Researcher: The target is the protein component of bacterial ribonuclease P: MERLQSHRDFVTVLKRRRKAGGKDIVVHYLVPDDHHDDDDRTVHRRLGLAVSKSVGHAVTRNTVKRRFRVLARAHEDLLPAHCDIVLRAKPSAATASFASLDQQIAKAFATVAHKVAEA

The starting design is a nanobody, numbered sequentially along its chain: EVQLVESGGGLVQPGGSLRLSCTASGMVSSIDYMGWYRQAPGNQRELAATIMEGGRLYYADSVKGRFTISRDKNTVYLQMNSLKPEDTAVYYCHLYKEYSPYRSESYWGQGTQVTVSS

The two are predicted to dock like this:
């Protein structure tokens, strides 16, 4: 899973207004327009993190960001092979347990895959 | 290049004990997270226990007090006591490493079956 690097890419994902939520998180998603059926064996997933100052001080935000990276990588295979994801922390993510975040991210990613398949 | 080799699974009666081990091969001088996920048939993979940043230990509520995670160098152990049928699953070793702010990797073992039945 690669990193969303630009503000423009973040805004593009958020403007699609497609999401799956949990108690302490929101997952925004976008499937890029890609018509190369030959590339179905390739994986191209990008991850952006949205952890604002409302979550806490810098140390707290960095801990939440690291946990989000760990957990997103652990459940990456639940996502569509080609997608851009913004994983947003609600302020309550600062006090959520690691296992609660693990379950929420896994559920949200599975929900994203289901919604993409219905579209 | 990092590979995880698990062992210690098997069949045990309810109330019994098992000890899982997982050794990381390859050059892993620093590991950020290392632990165990499990997956029962028809369910999604779920976290059982992990050693987190700063050496902090975490346990899922379903295993707390019965499972003990520990680490010796590149090997992580899961001592599973008072096993219940609900603990029946394939147990996967998981390792997460950040090489830089832009590069991180998740590594998985092949899985070891744990079956708890009367």
């Amino acid at each position: 899973m690669e990193r969303l690097q630009s503000h423009r890419d973040f805004v593009t994902v958020l403007k699609r207004r497609r999401k799956a939520g949990g108690k302490d998180i929101v997952v925004h998603y976008l499937v890029p327009d890609d018509h190369h059926d030959d590339d179905d064996r390739t994986v191209h997933r990008r991850l952006g993190l949205a952890v604002s100052k409302s979550v806490g001080h810098a140390v707290t935000r960095n801990t939440v960001k690291r946990r989000f990276r760990v957990l997103a990588r652990a459940h990456e295979d639940l996502l569509p092979a080609h997608c851009d994801i913004v994983l947003r922390a609600k302020p309550s993510a600062a006090t959520a347990s690691f296992a609660s975040l693990d379950q929420q991210i896994a559920k949200a990613f599975a929900t994203v895959a289901h919604k993409v398949a219905e579209a | 290049e990092v590979q995880l080799v698990e062992s210690g699974g098997g069949l045990v009666q309810p109330g019994g004990s098992l000890r899982l081990s997982c050794t990381a091969s390859g050059m892993v001088s620093s590991i950020d997270y290392m632990g165990w996920y499990r997956q029962a048939p028809g369910n999604q993979r779920e976290l059982a226990a992990t050693i987190m940043e700063g050496g902090r230990l975490y346990y899922a509520d379903s295993v707390k007090g019965r499972f003990t995670i520990s680490r010796d160098k590149n090997t992580v152990y899961l001592q599973m006591n008072s096993l219940k049928p609900e603990d029946t699953a394939v147990y996967y070793c998981h390792l997460y490493k950040e090489y830089s702010p832009y590069r991180s990797e998740s590594y998985w073992g092949q899985g070891t079956q744990v079956t708890v039945s009367s």

How does it sit?

Modeller: Every structure and outcome here is computed rather than measured. The binder's Y33, L47, T50, M52 and Y58 surround target F98, while framework Y37 hydrogen-bonds to target D102. CDR3 lies along an arginine-rich helix, with Y96 against target V70 and R73.

Researcher: Does the mutant with E98->F and Y102->G lose affinity?

Modeller: Yes, predicted affinity falls sharply. In CDR3, E98 forms salt bridges with target R66 and R69, and Y102 rests against target R3. Removing that charge and bulk leaves no reliable pose, though either swap could be responsible.

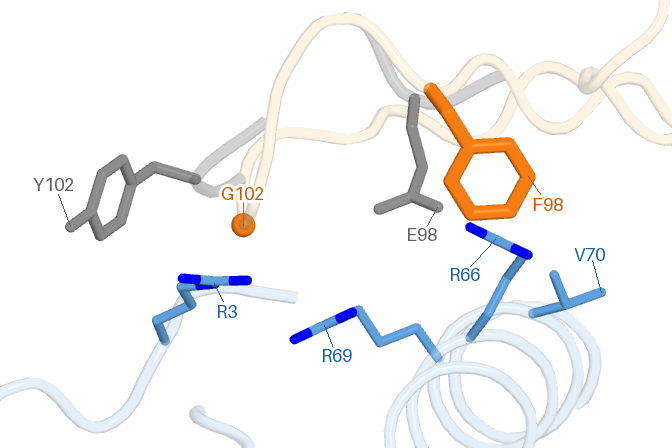
E98->F and Y102->G near target R3, R66, R69 and V70, with old side chains gray, new ones orange and target residues blue. These views use one predicted model apiece and draw its polar contacts as dashes; the description keeps to bonds found in a majority of the models.

Researcher: Say what Y102->L with S106->A does to the interaction.

Modeller: It loosens greatly in the prediction. These CDR3 positions lean on target R3 and R73 respectively. With both hydroxyls and the ring gone, no convincing placement emerges, and the swaps' effects can't be separated.

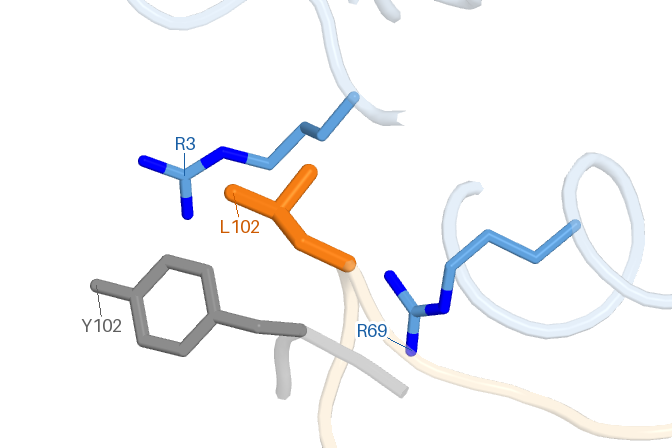
Y102->L, laid onto the earlier pose, near target R3 and R69.

Researcher: Does R56->K with S104->D compromise recognition?

Modeller: No, predicted recognition improves, and this becomes the working design. In CDR2, K56 still puts positive charge near target R67. In CDR3, D104 keeps serine's backbone hydrogen bond to target R73 and adds salt bridges with R3 and R73. Those plausibly help, but neither swap appears alone.

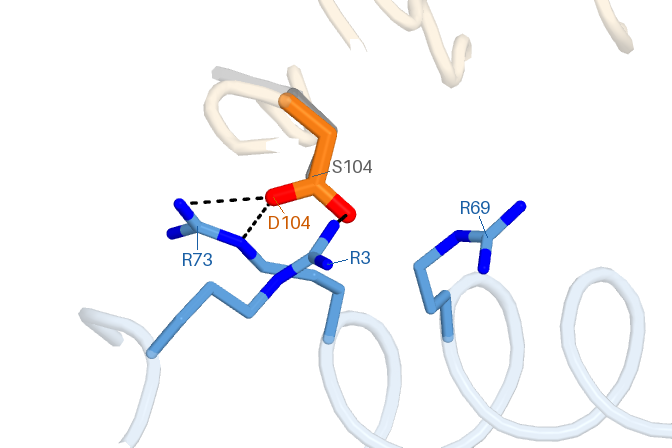
S104->D with target R3, R69 and R73.

Researcher: What's the binding verdict on Y96->T?

Modeller: Unfavorable: much weaker predicted binding. This CDR3 tyrosine spreads across target R69, V70 and R73. Threonine probably can't cover that surface, and the mutant has no dependable pose.

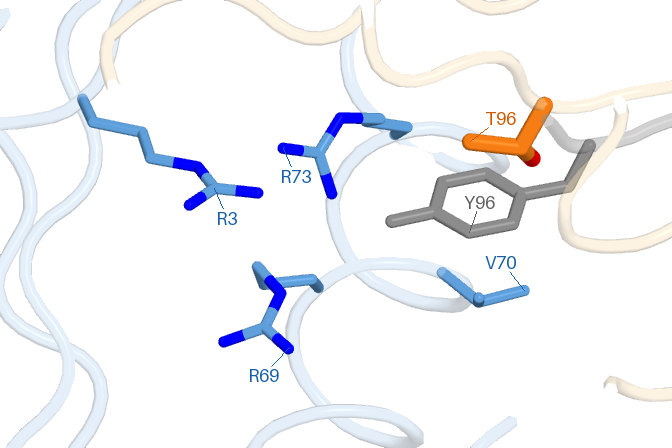
Y96->T with target R3, R69, V70 and R73.

Researcher: Does combining T50->M and Y96->E cost affinity?

Modeller: Yes, heavily, as modelled. T50 in CDR2 touches target F98, but the mutant's position is too uncertain to read contacts. Glutamate might seem suited to the arginines around Y96, yet losing the ring could alone explain this.

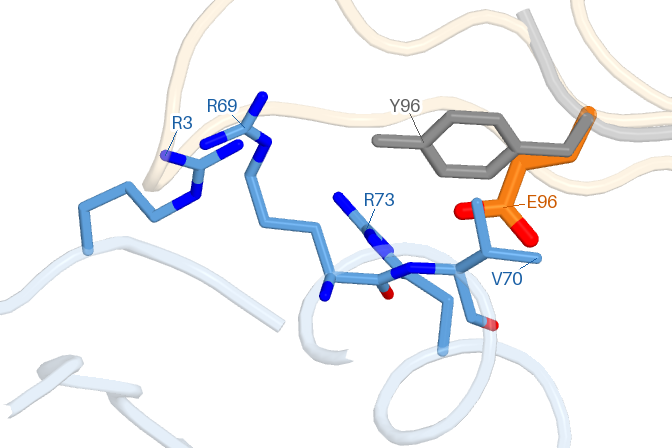
Y96->E, laid onto the earlier pose, near target R3, R69, V70 and R73.

Researcher: What does P101->A do to the interaction?

Modeller: Nothing notable; it is predicted to hold. This CDR3 proline only grazes target R3, whereas alanine makes a backbone hydrogen bond to it. Binder R45 and E98 gain salt bridges with target D77 and R66, without evident benefit. The working design keeps proline.

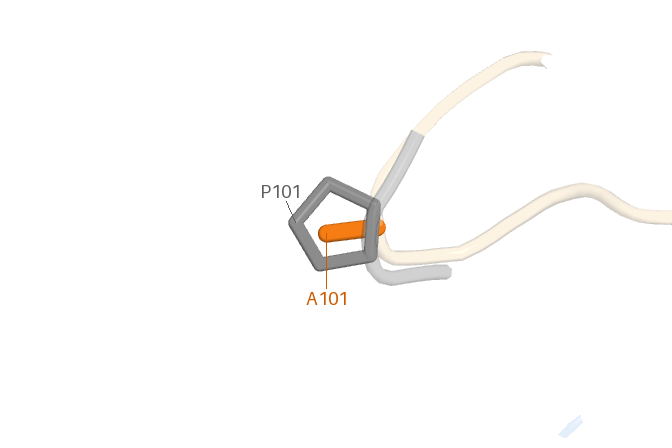
P101->A, with no target residue close enough to draw.

Researcher: Does Y102->P compromise recognition?

Modeller: No, computed recognition is unaffected. In the working design, Y102 just brushes target R3. Proline packs against it, and binder D104 settles against target R73. The ring seems dispensable here, but the swap isn't kept.

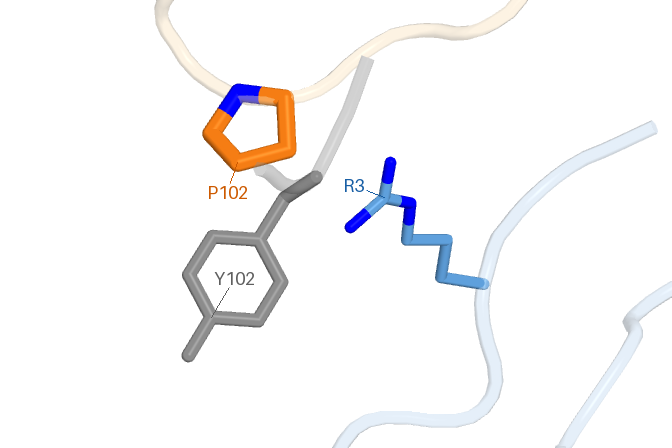
Y102->P beside target R3.

Researcher: What's the verdict on P101->L?

Modeller: Indifferent: no real predicted change. Like alanine, leucine replaces a glancing contact with a backbone hydrogen bond to target R3, suggesting this side chain matters little.

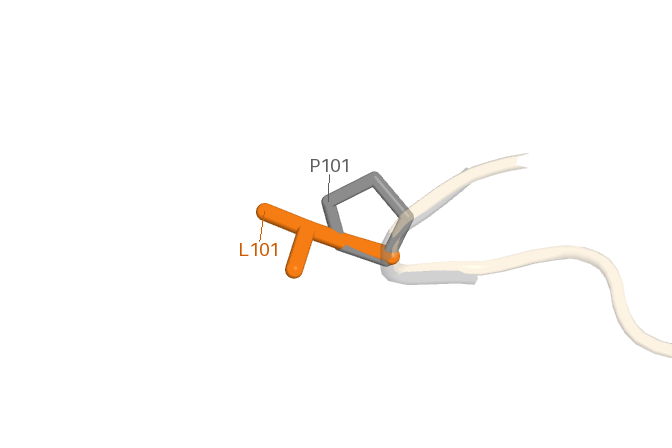
P101->L, with no target residue near enough to show.

Researcher: Does the mutant with D32->I and E105->P lose affinity?

Modeller: Yes, a large loss is predicted, with no trustworthy pose. D32 in CDR1 has no steady contact, and E105 in CDR3 only skims target R73, so contacts don't explain it. Proline might distort the loop, or two lost acids might matter against so basic a surface.

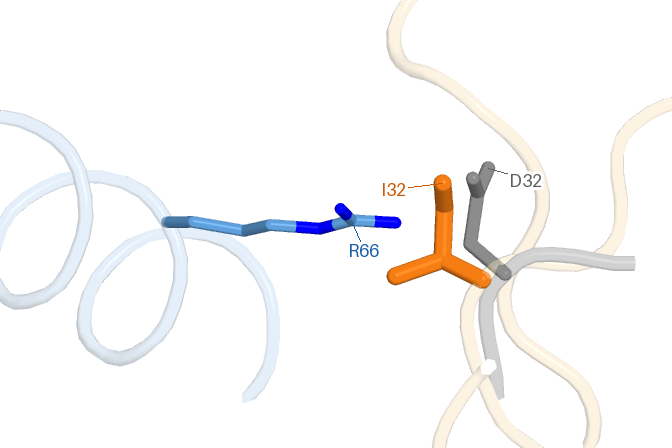
D32->I, laid onto the earlier pose, near target R66.

Researcher: Say what H94->I does to the interaction.

Modeller: It loosens in the model. At the base of CDR3, histidine lightly touches target V70 and A74. Isoleucine packs against A74, so the contacts offer no clear reason for the loss.

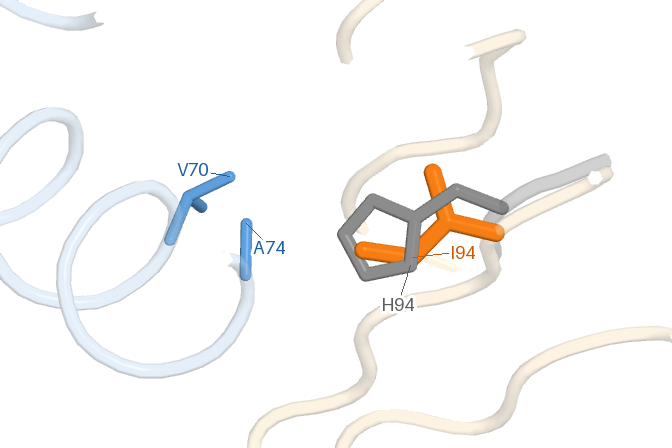
H94->I with target V70 and A74.

Researcher: Does T50->Y compromise recognition?

Modeller: No, predicted recognition improves greatly, giving a new working design. Threonine contacts only target F98, while tyrosine spans F98 and V70. Binder M52 also gains contact with target R66 and V70, although binder E98 loses its bridge to R69. The larger ring probably fills out this hydrophobic patch.

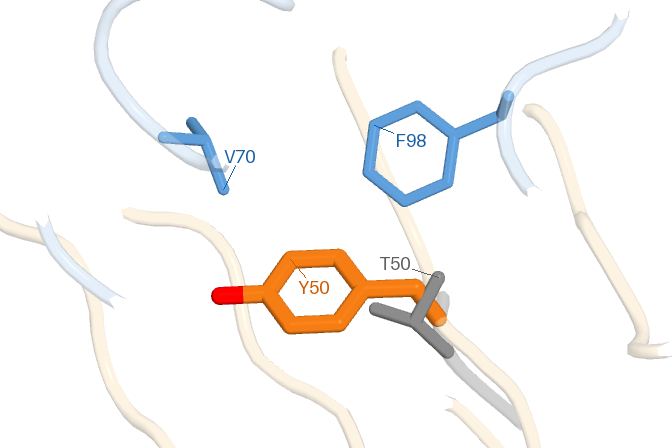
T50->Y with target V70 and F98.

Researcher: What's the verdict on Y96->E with E98->Q?

Modeller: Unfavorable: far weaker computed binding, and no settled pose. E98 has no steady contact in the working design, while Y96 still covers target R69, V70 and R73. The lost ring is therefore the likelier cause.

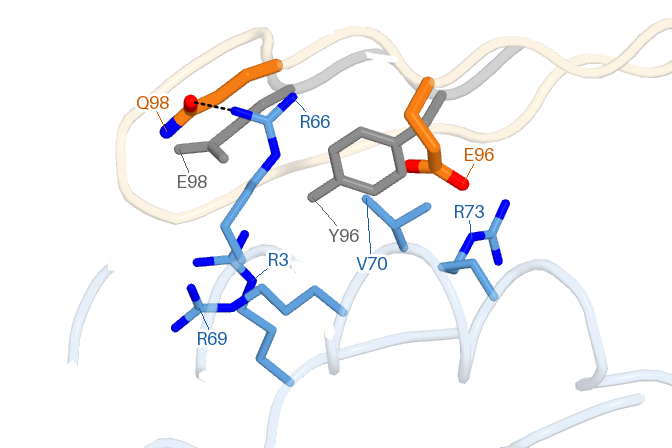
Y96->E and E98->Q with target R3, R66, R69, V70 and R73.

Researcher: Does pairing Y58->I with S106->K cost affinity?

Modeller: Yes, predicted affinity drops. In CDR2, isoleucine keeps tyrosine's contact with target F98 but loses its hydrogen bond and packing with R67. K106 stays against target R73 and adds salt bridges to E76 and D77, though it also brings positive charge beside an arginine. Either swap could be at fault.

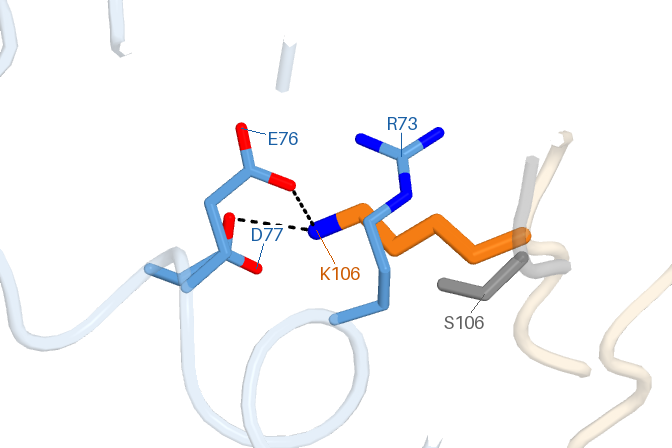
S106->K with target R73, E76 and D77.

Researcher: What does Y58->D do to the interaction?

Modeller: It tightens in the prediction, and the swap joins the working design. Aspartate gives up target R67 but stays against F98 and hydrogen-bonds to the backbone of F98 and A99. That is a helix start, where exposed amides generally welcome a short carboxylate. Binder E53 and E98 gain bridges to target R67 and R69, while M52 loses R66 and V70.

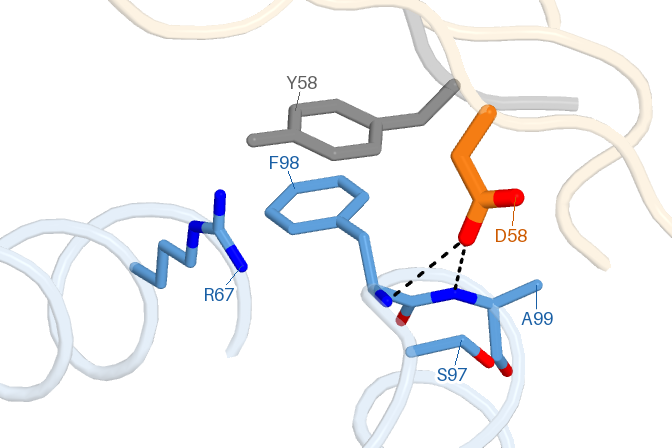
Y58->D with target R67, S97, F98 and A99.

Researcher: Does D58->E with H94->R compromise recognition?

Modeller: Yes, severely, by the prediction. The longer glutamate still touches target F98 but loses both backbone bonds. R94 keeps histidine's contact with target A74, packs on V70 and bonds to its backbone, yet adds positive charge near a basic helix. Binder E98 also loses a bridge to target R3. Both swaps may contribute.

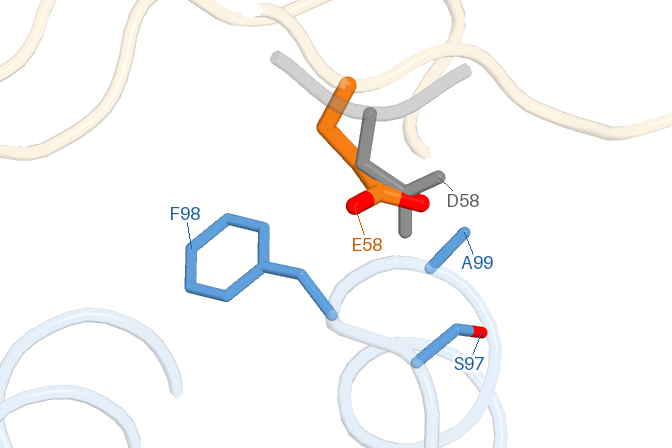
D58->E with target S97, F98 and A99.

Researcher: What's the verdict on Y33->D with Y96->R?

Modeller: Unfavorable: predicted binding is much weaker. In CDR1, D33 trades packing on target R66 for a salt bridge and still touches V70. R96 retains tyrosine's contacts but sits near target R3 and R66, which probably repel it. Binder D58 also loses its backbone bonds. The effect of D33 alone is unknown.

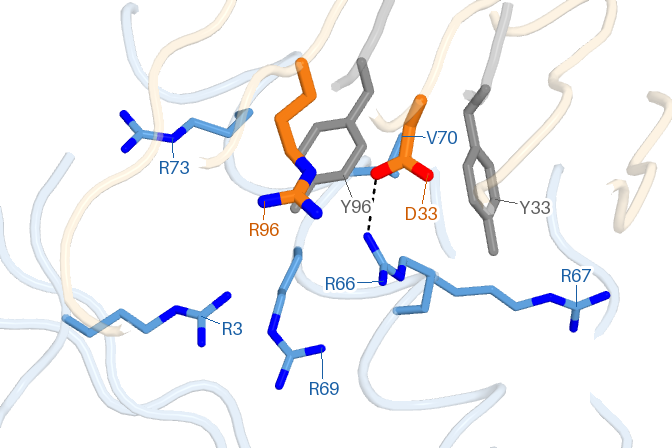
Y96->R and Y33->D with target R3, R66, R67, R69, V70 and R73.

Researcher: Does the mutant with D58->M and P101->E lose affinity?

Modeller: No, modelled affinity is preserved. Methionine loses the backbone bonds but stays on target F98, and E101 keeps the backbone bond to target R3 that proline now makes. Binder M52 gains contact with target R67 and V70, perhaps compensating. Neither swap is kept.

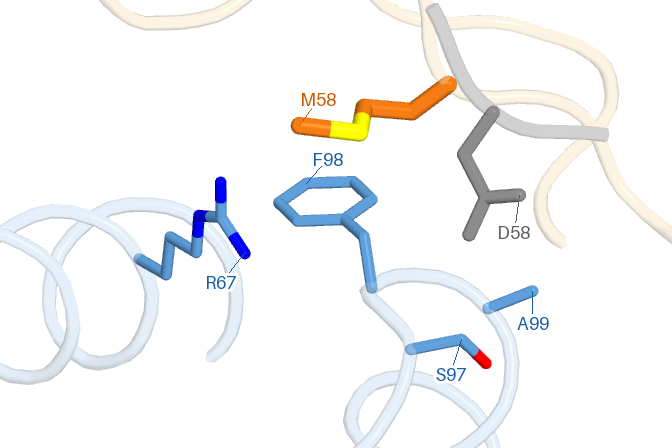
D58->M with target R67, S97, F98 and A99.

Researcher: Say what D104->N does to the interaction.

Modeller: Nothing notable is predicted, so aspartate stays. Asparagine loses the salt bridges with target R3 and R73, but keeps the backbone bond to R73 and adds another hydrogen bond to it. Polar contact may suffice here without a charge.

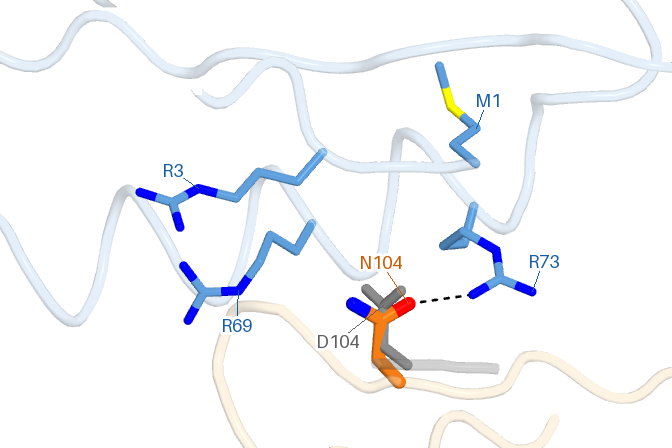
D104->N with target M1, R3, R69 and R73.

Researcher: Which design is best overall?

Modeller: The one carrying T50->Y, R56->K, Y58->D and S104->D, with a confident modelled interface and far stronger predicted binding than the start: EVQLVESGGGLVQPGGSLRLSCTASGMVSSIDYMGWYRQAPGNQRELAAYIMEGGKLDYADSVKGRFTISRDKNTVYLQMNSLKPEDTAVYYCHLYKEYSPYRDESYWGQGTQVTVSS

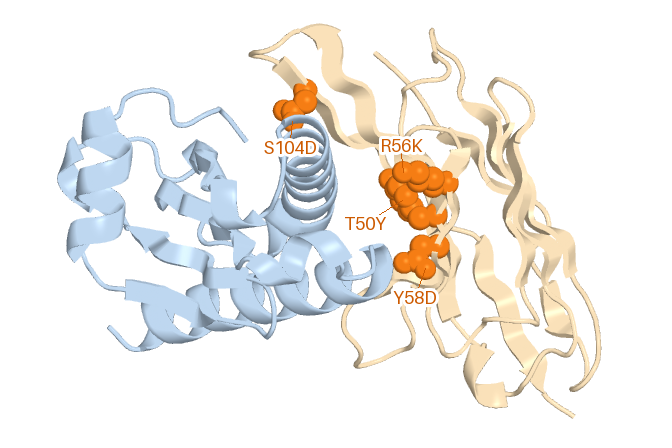
The final complex, with the target pale blue, the binder pale orange and side chains differing from the start as orange spheres.

Researcher: What does this target want from a binder?

Modeller: The predictions favor aromatic cover over target V70 and F98: tyrosine at binder position 50, and at 96, where it also meets R69 and R73. Binder Y33, Y37 and L47 supply further contacts, though none is varied alone.

Around that core, they favor aspartate at 58 against the target's helix start, although methionine is tolerated alongside E101, and aspartate or asparagine at 104 facing target R73. Binder E53 and E98 pair with neighboring arginines. Position 101 is permissive, and 102 accepts proline.

They argue against replacing Y96 with a small or charged residue, or H94 with isoleucine. Added positive charge near the arginine-rich helix also looks risky, though that evidence comes only from paired swaps.